Target, a RusA family crossover junction endodeoxyribonuclease from an unclassified *Endozoicomonas* (possibly one domain of it): MIEFVLHKRPVSLQVKRRENLQAWKDFIYGRARQCWRAPPLTEDNNIHLTVVYFCNESPVDMDNIIKPIQDALSSLVFADDLQITDVESHRRYLSDGIDVTNLPSMLAEAAATGEESVYIRVELASALEEYL
Starting antibody Fv, heavy chain variable domain (HC) then light chain variable domain (LC): VH: EVQLQQSGPELVQPGASVKISCKTSGYYLILPSTHWVKQSHGKSLEWIGGIWYDEGDTSYKQSFKDKATLTVDKSSSTAYMELNSLTSEDSAVYYCATLFFDYWGQGTLVTVSA VL: DILLTQSPAILSVSPGERVSFSCRASQSVREYLHWFQQRINGSPRLLIEYASRSLSGIPSRFSGSGSGTDFTLTINSVESEDIADYYCQQTYGNVKTFGSGTKLEIK

The two are predicted to dock like this:
Amino acid sequence: MIEFVLHKRPVSLQVKRRENLQAWKDFIYGRARQCWRAPPLTEDNNIHLTVVYFCNESPVDMDNIIKPIQDALSSLVFADDLQITDVESHRRYLSDGIDVTNLPSMLAEAAATGEESVYIRVELASALEEYL
Amino acid sequence: EVQLQQSGPELVQPGASVKISCKTSGYYLILPSTHWVKQSHGKSLEWIGGIWYDEGDTSYKQSFKDKATLTVDKSSSTAYMELNSLTSEDSAVYYCATLFFDYWGQGTLVTVSA
Amino acid sequence: DILLTQSPAILSVSPGERVSFSCRASQSVREYLHWFQQRINGSPRLLIEYASRSLSGIPSRFSGSGSGTDFTLTINSVESEDIADYYCQQTYGNVKTFGSGTKLEIK
Repeated sequence: MIEFVLHKRPVSLQVKRRENLQAWKDFIYGRARQCWRAPPLTEDNNIHLTVVYFCNESPVDMDNIIKPIQDALSSLVFADDLQITDVESHRRYLSDGIDVTNLPSMLAEAAATGEESVYIRVELASALEEYL
Repeated sequence: EVQLQQSGPELVQPGASVKISCKTSGYYLILPSTHWVKQSHGKSLEWIGGIWYDEGDTSYKQSFKDKATLTVDKSSSTAYMELNSLTSEDSAVYYCATLFFDYWGQGTLVTVSA
Repeated sequence: DILLTQSPAILSVSPGERVSFSCRASQSVREYLHWFQQRINGSPRLLIEYASRSLSGIPSRFSGSGSGTDFTLTINSVESEDIADYYCQQTYGNVKTFGSGTKLEIK
């Protein structure tokens, strides 16, 4: 399992200026590499990806931020994004207030900054019934 | 171990173009991107831009958008930077580096003769 | 672009002394500030990432601190092999920028 937070507004897959998307992928990769010094997870591992976006006004749609994250982690944390069998995503407005009582500490700390952030967690997938 | 090997020094005339190569080797399953940095004599390091190997997408510092063109040959794990319309201000050492700048090439000296 | 200001331009110290390098950002870069060493005729070498994270193979006498706009690289006990230029770099912005550098000289 690996988790980290990016204290920056995510860039949409649909962004008109493609250089912004590449800069965002670099930003993700750089932080992930700090946290993951092992070889990529082997192809026989099924992966659960969790993404939490704490946002301000006019947020990027969640379906447009997942793919860049998967691409940035590919060949670093896992060998191929086909290994990602589970994706869990959440978006919450900072202005609505965030109950941090039962959140992972890193996610709670991100919420407490009051600034936009993206929390990313990668772990081995559980049996399907455990998610339903 | 990841290694970046750059092409050798270039002595060129004003107005010409030069193409610098940066070949990645060693164990590192996939190099997701290559970045380029300029260092003029006695000056600091200046990021030029980067290129992602998968899609060939590029990102440039604005001042280099009309000066540099980044390309990649995935089959040879080689990135390229072409500098066009060279002037004496382009004389510098040019480095390639990995995404997080933890591995650097040896540098390529470009000298633009007056 | 985010401007990084390094001071002083030159540090001249005796072997065994403690030295500190300063880097100030024109706006907050949070923890996304990194330190590099460049010896004469050499390529830059990453020493410290994310303000304070040490890398494998880097002598323990190197440490970093700071967050936001003010950052410090410290060498606890300078050795002759530490003669080099030192640069800070931020990766918070889409455009990566480096400081102007600080030269370390040994008396």

RusA enzymes cut four-way DNA junctions. The antibody was modelled against a largely helical face of the target, built mainly from residues R18 to Q34, with the loop residues H7 and K8 on one side and D71, S74 and S75 on another. The site was strongly basic (K8, R18, R31, R33, R37), with acidic points at E19, D26, D71 and E115 and aromatic rings at F27 and Y29. Residues were numbered sequentially along each chain, so antibody positions do not follow a standard antibody scheme.

In the starting model, the heavy chain covered the middle of the site. HC H35 hydrogen-bonded to target D26, HC W52 lay against Q22 and D26, HC D57 paired with R18, and HC D102 paired with R33. The light chain held the H7 side: LC Y32 and LC Y92 rested on F27, LC R30 faced E115, and LC Y50 reached the backbone of G30 and R31. Structures were predicted, and whether a replacement helped, harmed or left binding unchanged was likewise judged by computation, not measured.

The first variant combined L to V at HC position 29 with Y to F at LC position 32. HC L29, in CDR-H1, had no steady contact with the target. LC Y32, in CDR-L1, packed against F27 while its side chain hydrogen-bonded to the backbone of H7. The variant was much less likely to bind, by the model, and the starting antibody remained the working design. The new complex was not placed reliably, so its contacts could not be read. Loss of the tyrosine hydroxyl, and with it the bond to H7, was a plausible cause, but the pair left the two effects mixed.

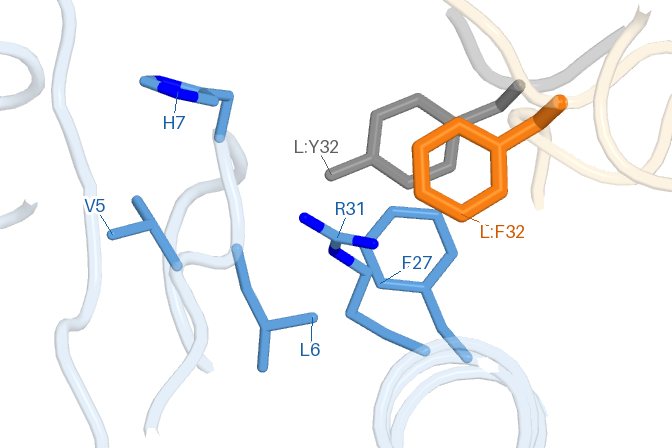
Y to F at LC position 32, with the old side chain in gray, the new one in orange and target residues including H7 and F27 in blue. Dashes in these pictures mark polar contacts in a single prediction; the description keeps to bonds found in a majority of the models.

The next variant carried only Y to F at LC position 32, removing the hydroxyl that had reached the backbone of H7 and leaving the ring. By the model, this single replacement also made the antibody much less likely to bind, and the working design did not change. Again no dependable arrangement was predicted. Since phenylalanine keeps the aromatic ring, the result suggested that the hydroxyl mattered in its own right. It also meant that the first variant said little about HC position 29.

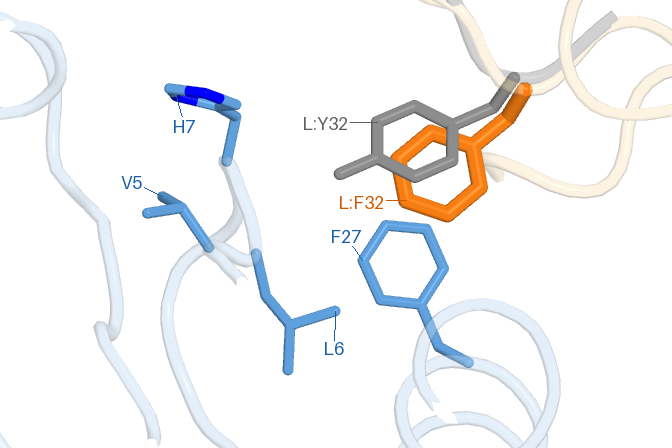
Y to F at LC position 32, laid onto the earlier design's pose beside target H7 and F27.

Two light-chain replacements followed: E to Y at position 49 and Y to Q at position 92. LC E49, a framework residue, formed a salt bridge with R37. LC Y92, in CDR-L3, packed on F27, hydrogen-bonded to the backbone of H7 through its side chain, and bonded to K8 through its own backbone. The model rated the variant much less likely to bind, so it was not carried forward. Without a trustworthy pose, the damage could not be divided between them. The pair gave up both a negative charge facing an arginine and an aromatic ring facing F27, and either loss could have contributed.

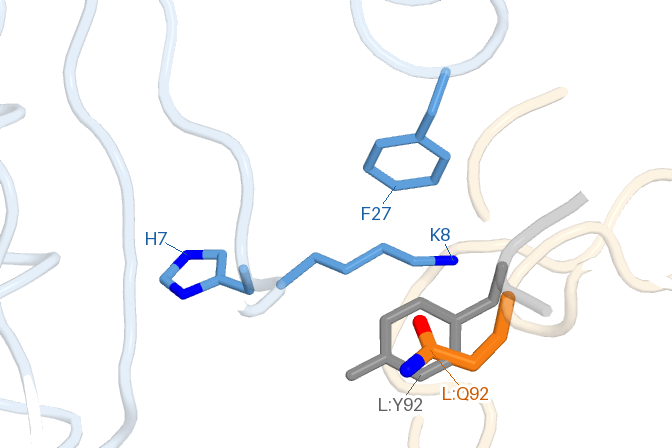
Y to Q at LC position 92, near target H7, K8 and F27.

The following variant had L to S at HC position 99, in CDR-H3, where leucine had packed against D26 and Y29. This variant was more likely to bind, by the model, and became the working design. Serine still packed on Y29 but no longer on D26, while nearby HC S33 gained a hydrogen bond to D26. A small polar residue probably suited the surroundings of a charged aspartate better than a greasy one.

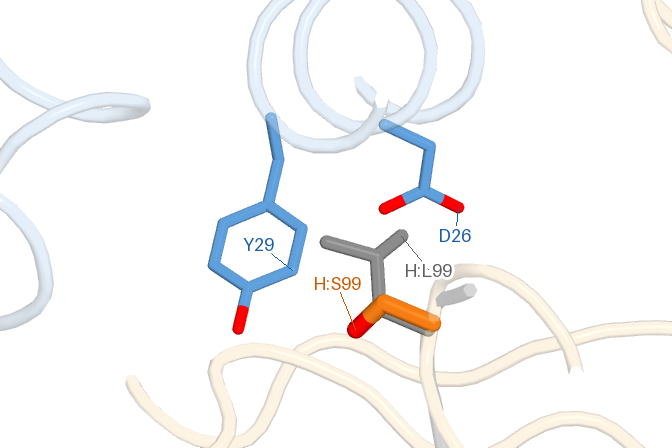
L to S at HC position 99, beside target D26 and Y29.

From this design, S to T at HC position 59 was paired with E to V at LC position 31. HC S59, in CDR-H2, packed on E19; LC E31, in CDR-L1, formed a salt bridge with R31. Binding was judged less likely by the model, and the working design stood. Threonine kept the contact with E19, but valine had no steady contact at all. New hydrogen bonds from LC Y32 to H7 and from LC E49 to Q34 did not make up the difference. The lost charge pairing with R31 was the likelier reason, though the two replacements were not separated.

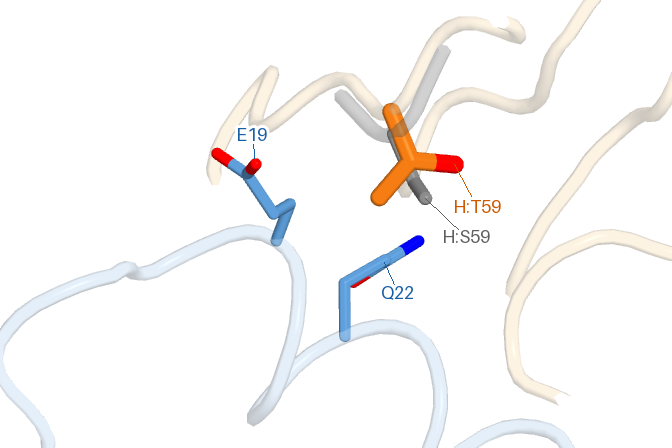
S to T at HC position 59, near target E19 and Q22.

Next came I to M at HC position 30 with Y to W at LC position 32. HC I30 packed on S75, and LC Y32 still combined its bond to the H7 backbone with packing on H7 and F27. The model held this variant less likely to bind, and it was set aside. Methionine kept only a slight contact with S75. Tryptophan packed on L6, F27 and R31 but made no hydrogen bond to H7, and HC H35 lost its bond to D26. More aromatic surface apparently did not replace the lost polar contacts, although the methionine may have played a part.

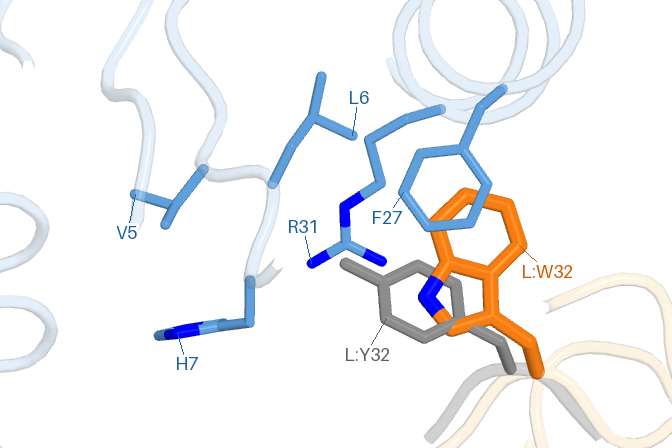
Y to W at LC position 32, with target L6, H7, F27 and R31.

One light-chain residue was then replaced, R to E at position 30 in CDR-L1, where arginine formed a salt bridge with E115. By the model's estimate the variant was much less likely to bind, and the working design was kept. Glutamate only grazed H7. LC Y32 lost its bond to the H7 backbone, and LC Y50 lost its contacts with R31. Putting a negative charge where a positive one had faced E115 probably turned attraction into repulsion.

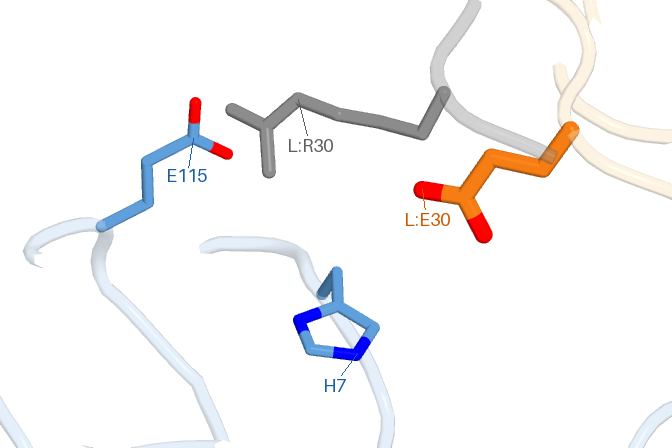
R to E at LC position 30, near target H7 and E115.

Two heavy-chain replacements came together: P to K at position 32 and E to K at position 55. HC P32, in CDR-H1, packed on Y29. HC E55, in CDR-H2, formed a salt bridge with R18. The pair was more likely to bind, by the model, and was carried forward as the working design. Lysine 32 kept the packing on Y29, and its side chain added hydrogen bonds to the backbone of D71 and S74, which proline's side chain cannot make. That was a probable source of the gain. Lysine 55, however, sat near R18 with the same charge, which should not help; the contacts did not explain its place in a better design, and its own effect remained unknown.

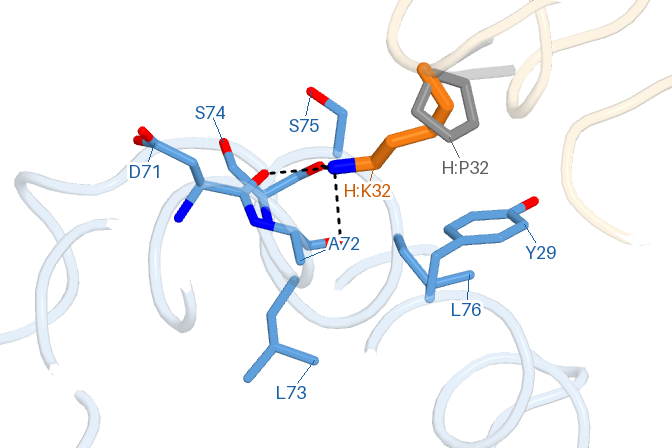
P to K at HC position 32, with target Y29, D71 and S74.

The light chain next received Y to A at position 32 and Y to R at position 50. Y32 held the H7 backbone and F27 as before. Y50, in CDR-L2, hydrogen-bonded to the backbone of G30 and R31 and packed on G30, R31 and Q34. The variant came out much less likely to bind in the model, leaving the working design as it was. No reliable pose emerged. Alanine removed both the ring and the hydroxyl at position 32, while arginine brought positive charge close to R31; the pair did not show which was worse.

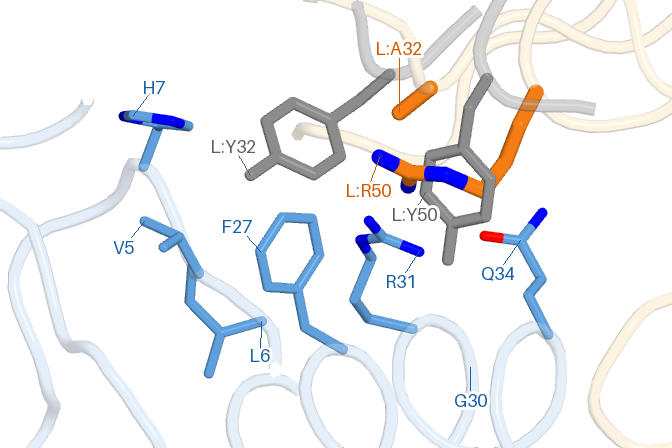
Y to A at LC position 32 and Y to R at LC position 50, near target H7, F27, G30 and R31.

D to G at HC position 102 and N to S at LC position 94 were then combined. HC D102, in CDR-H3, formed a salt bridge with R33. LC N94, in CDR-L3, hydrogen-bonded to K8 and N20 and packed on A23. Binding became less likely, by the model, and neither replacement was retained. Glycine had no steady contact, and serine made only slight ones with K8 and A23. Both positions thus gave up polar or charged contacts, which probably weakened the predicted interface, in shares that could not be assigned.

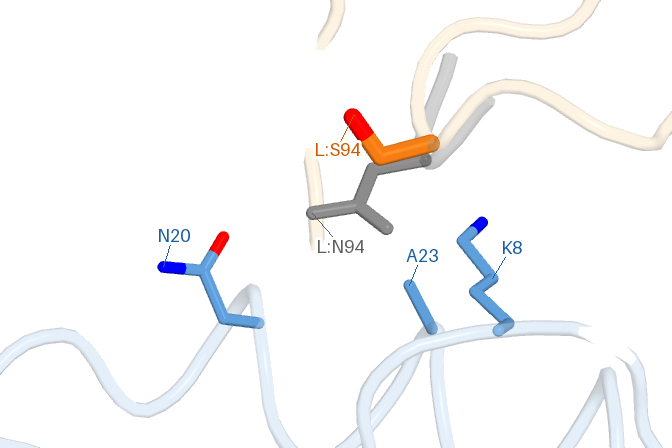
N to S at LC position 94, beside target K8, N20 and A23.

A further variant joined S to F at HC position 33 with Y to S at LC position 32. HC S33 hydrogen-bonded to D26; LC Y32 kept its two roles at H7 and F27. The model made this variant much less likely to bind, and the working design continued unchanged. The complex was not placed with confidence. Phenylalanine cannot supply a side-chain hydrogen bond to D26, and serine lacks the ring that had covered F27, so either change could have been harmful.

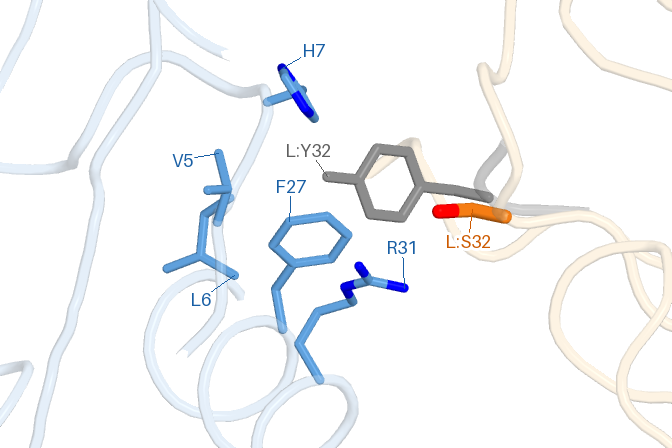
Y to S at LC position 32, near target L6, H7, F27 and R31.

R to E at LC position 30 was made again, now in the design carrying K32 and K55 in the heavy chain. Here the arginine packed on H7 and hydrogen-bonded to it as well as pairing with E115. The variant was less likely to bind, by the model, and was not adopted. Glutamate formed a salt bridge with R31 instead, but the hydrogen bonds of HC S33 and HC H35 to D26 disappeared, as did that of LC Y32 to the H7 backbone. The new charge pair evidently did not compensate for losing the one with E115. The drop was plain, where the same replacement had brought a large one in the earlier design.

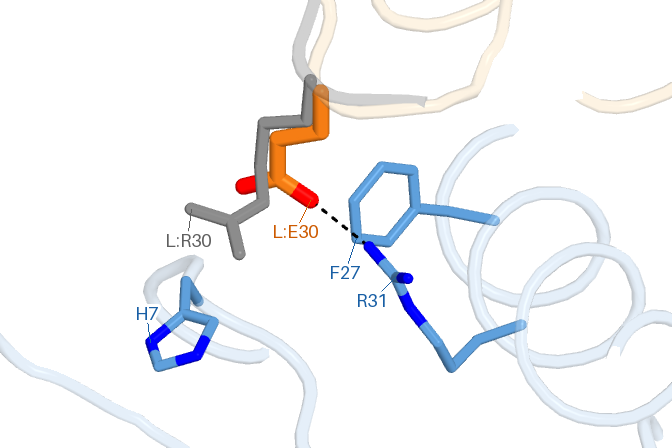
R to E at LC position 30, with the old binder laid onto the new pose near target H7, F27 and R31.

Y to F at LC position 32 was likewise repeated in this newer design, where the tyrosine still bonded to the H7 backbone and packed on F27. The predicted result was an antibody much less likely to bind, and the working design held. This time the contacts could be read: phenylalanine packed on F27 and R31 but had no bond to H7. HC H35 also lost its bond to D26. This supported the earlier inference that the ring alone was not enough.

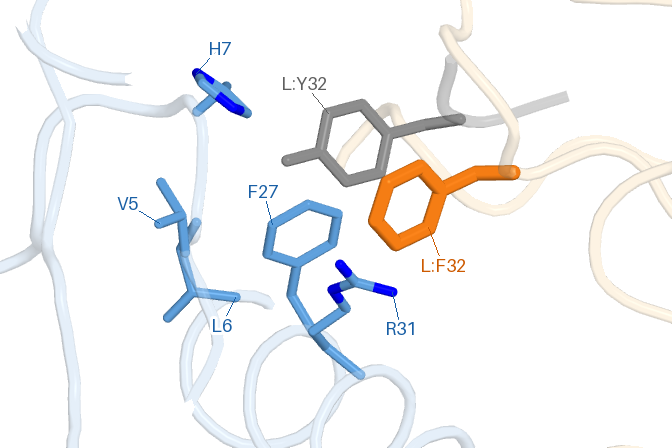
Y to F at LC position 32 in the newer design, with target H7, F27 and R31.

The next variant paired D to Y at HC position 54 with Y to W at LC position 92. HC D54, in CDR-H2, formed a salt bridge with K25, though it also lay near the like-charged D71. LC Y92 packed on K8 and F27 and bonded to K8 through its backbone. By the model, the variant was much less likely to bind, and it was dropped. Tryptophan kept these contacts and added packing on H7, whereas tyrosine 54 had no steady contact. LC Y32 lost its bond to the H7 backbone. The missing charge pair with K25 may have contributed, but the contacts did not account for so large a drop.

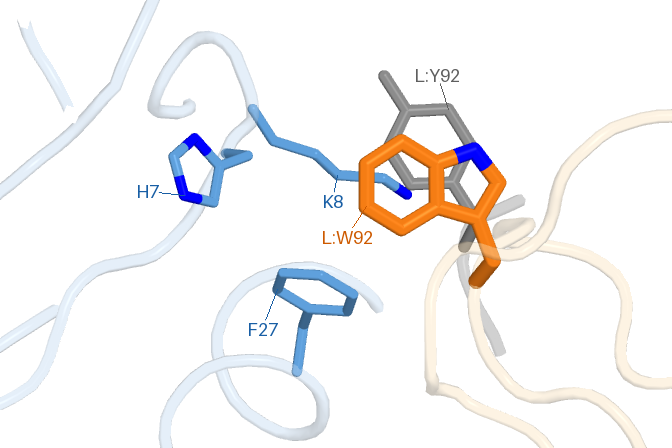
Y to W at LC position 92, near target H7, K8 and F27.

Y to K at HC position 27 was then combined with Y to V at LC position 50. HC Y27, in CDR-H1, made only slight contact with P40, while LC Y50 kept its hydrogen bonds to the backbone of G30 and R31. The model considered the variant much less likely to bind, so the working design persisted. Lysine 27 found no steady partner, and valine 50 only brushed Q34. Valine's side chain cannot hydrogen-bond, so the loss at position 50 was a likely contributor, although the lysine was not tested alone.

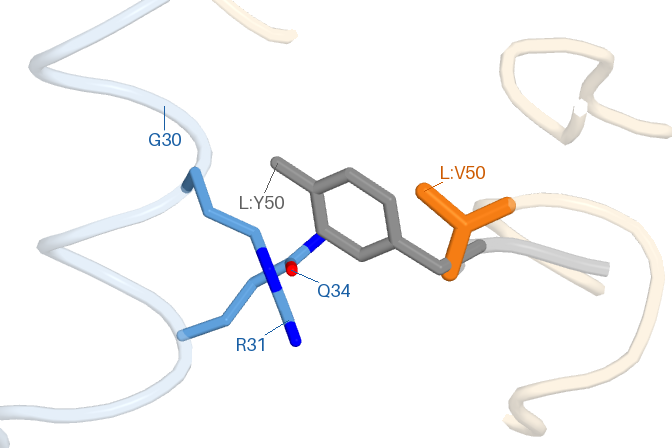
Y to V at LC position 50, beside target G30, R31 and Q34.

Two heavy-chain replacements followed, L to V at position 29 and F to Y at position 100. L29 still had no steady target contact; F100, in CDR-H3, packed on G30 and R33. The variant was more likely to bind, by the model, and became the working design. Valine 29 remained without a steady contact, and Y100 packed on the same two residues as the phenylalanine had. HC W52 gained a hydrogen bond to the backbone of Q22, while LC E49 lost one to Q34. The added hydroxyl may suit this polar surface, but the contacts did not clearly explain the gain or divide it between the two.

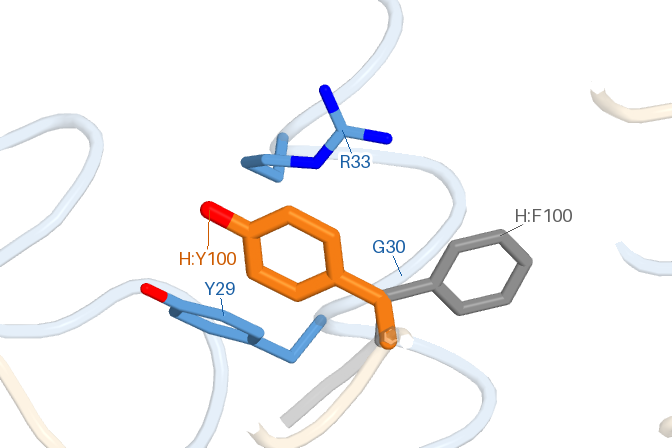
F to Y at HC position 100, with target Y29, G30 and R33.

The remaining variant had R to L at LC position 53, in CDR-L2, where arginine made slight contact with Q34. It was about as likely to bind as the working design, by the model, and was not carried forward. Leucine packed on Q34. Removing a positive charge from a basic neighborhood may have offset the loss of a polar side chain, but the prediction showed no clear preference.

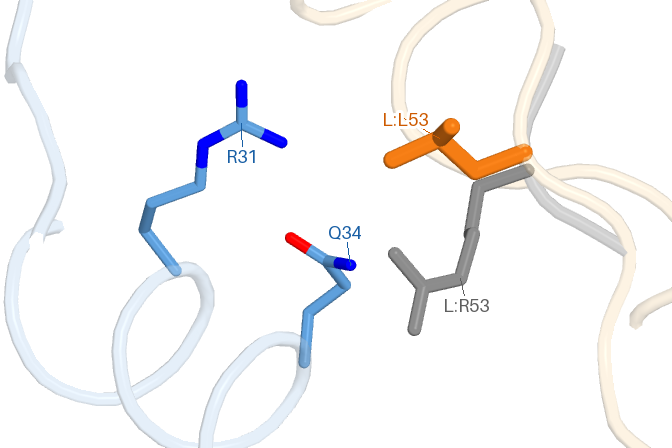
R to L at LC position 53, near target R31 and Q34.

The best design overall was therefore the one with V29, K32, K55, S99 and Y100 in the heavy chain and the starting light chain. It was much more likely to bind than the starting antibody, by the model.

Final design, HC then LC: VH: EVQLQQSGPELVQPGASVKISCKTSGYYVILKSTHWVKQSHGKSLEWIGGIWYDKGDTSYKQSFKDKATLTVDKSSSTAYMELNSLTSEDSAVYYCATSYFDYWGQGTLVTVSA VL: DILLTQSPAILSVSPGERVSFSCRASQSVREYLHWFQQRINGSPRLLIEYASRSLSGIPSRFSGSGSGTDFTLTINSVESEDIADYYCQQTYGNVKTFGSGTKLEIK

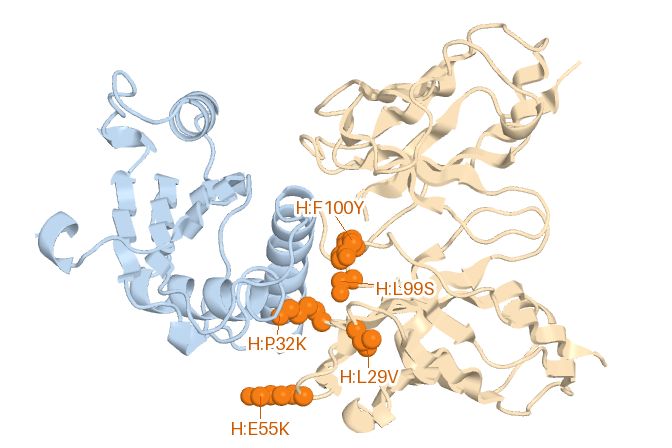
The whole final complex, with the target in pale blue, the binder in pale orange and the side chains that differ from the start as orange spheres.

For this target, the predictions most clearly favored tyrosine at LC position 32, with a ring for F27 and a hydroxyl for the backbone of H7. Phenylalanine alone was predicted to be much worse in two designs, and tryptophan, alanine and serine each appeared in weaker pairs. They also favored a positive side chain at LC position 30, facing E115; glutamate there was unfavorable both times.

In the heavy chain, a small polar residue was favored at position 99, near D26 and Y29. Lysine at position 32 appeared useful for reaching the backbone of D71 and S74, and tyrosine at position 100 for packing on G30 and R33, but each arrived with a partner, so its separate value stayed uncertain. The same doubt covered K55, which lay close to R18.

Paired variants gave weaker support for keeping tyrosine at LC position 50, acidic residues at LC position 31 and HC position 102 to face R31 and R33, asparagine at LC position 94, and serine at HC position 33 to bond with D26. LC position 53 appeared tolerant. Overall, the predictions favored a binder that matched the basic helices with acidic and hydrogen-bonding side chains, kept a positive charge for E115, and placed aromatic rings where they could also make polar contacts. They advised against reversing the charge opposite E115, removing the hydroxyl at LC position 32, or assuming that a larger hydrophobic surface would make up for a lost hydrogen bond.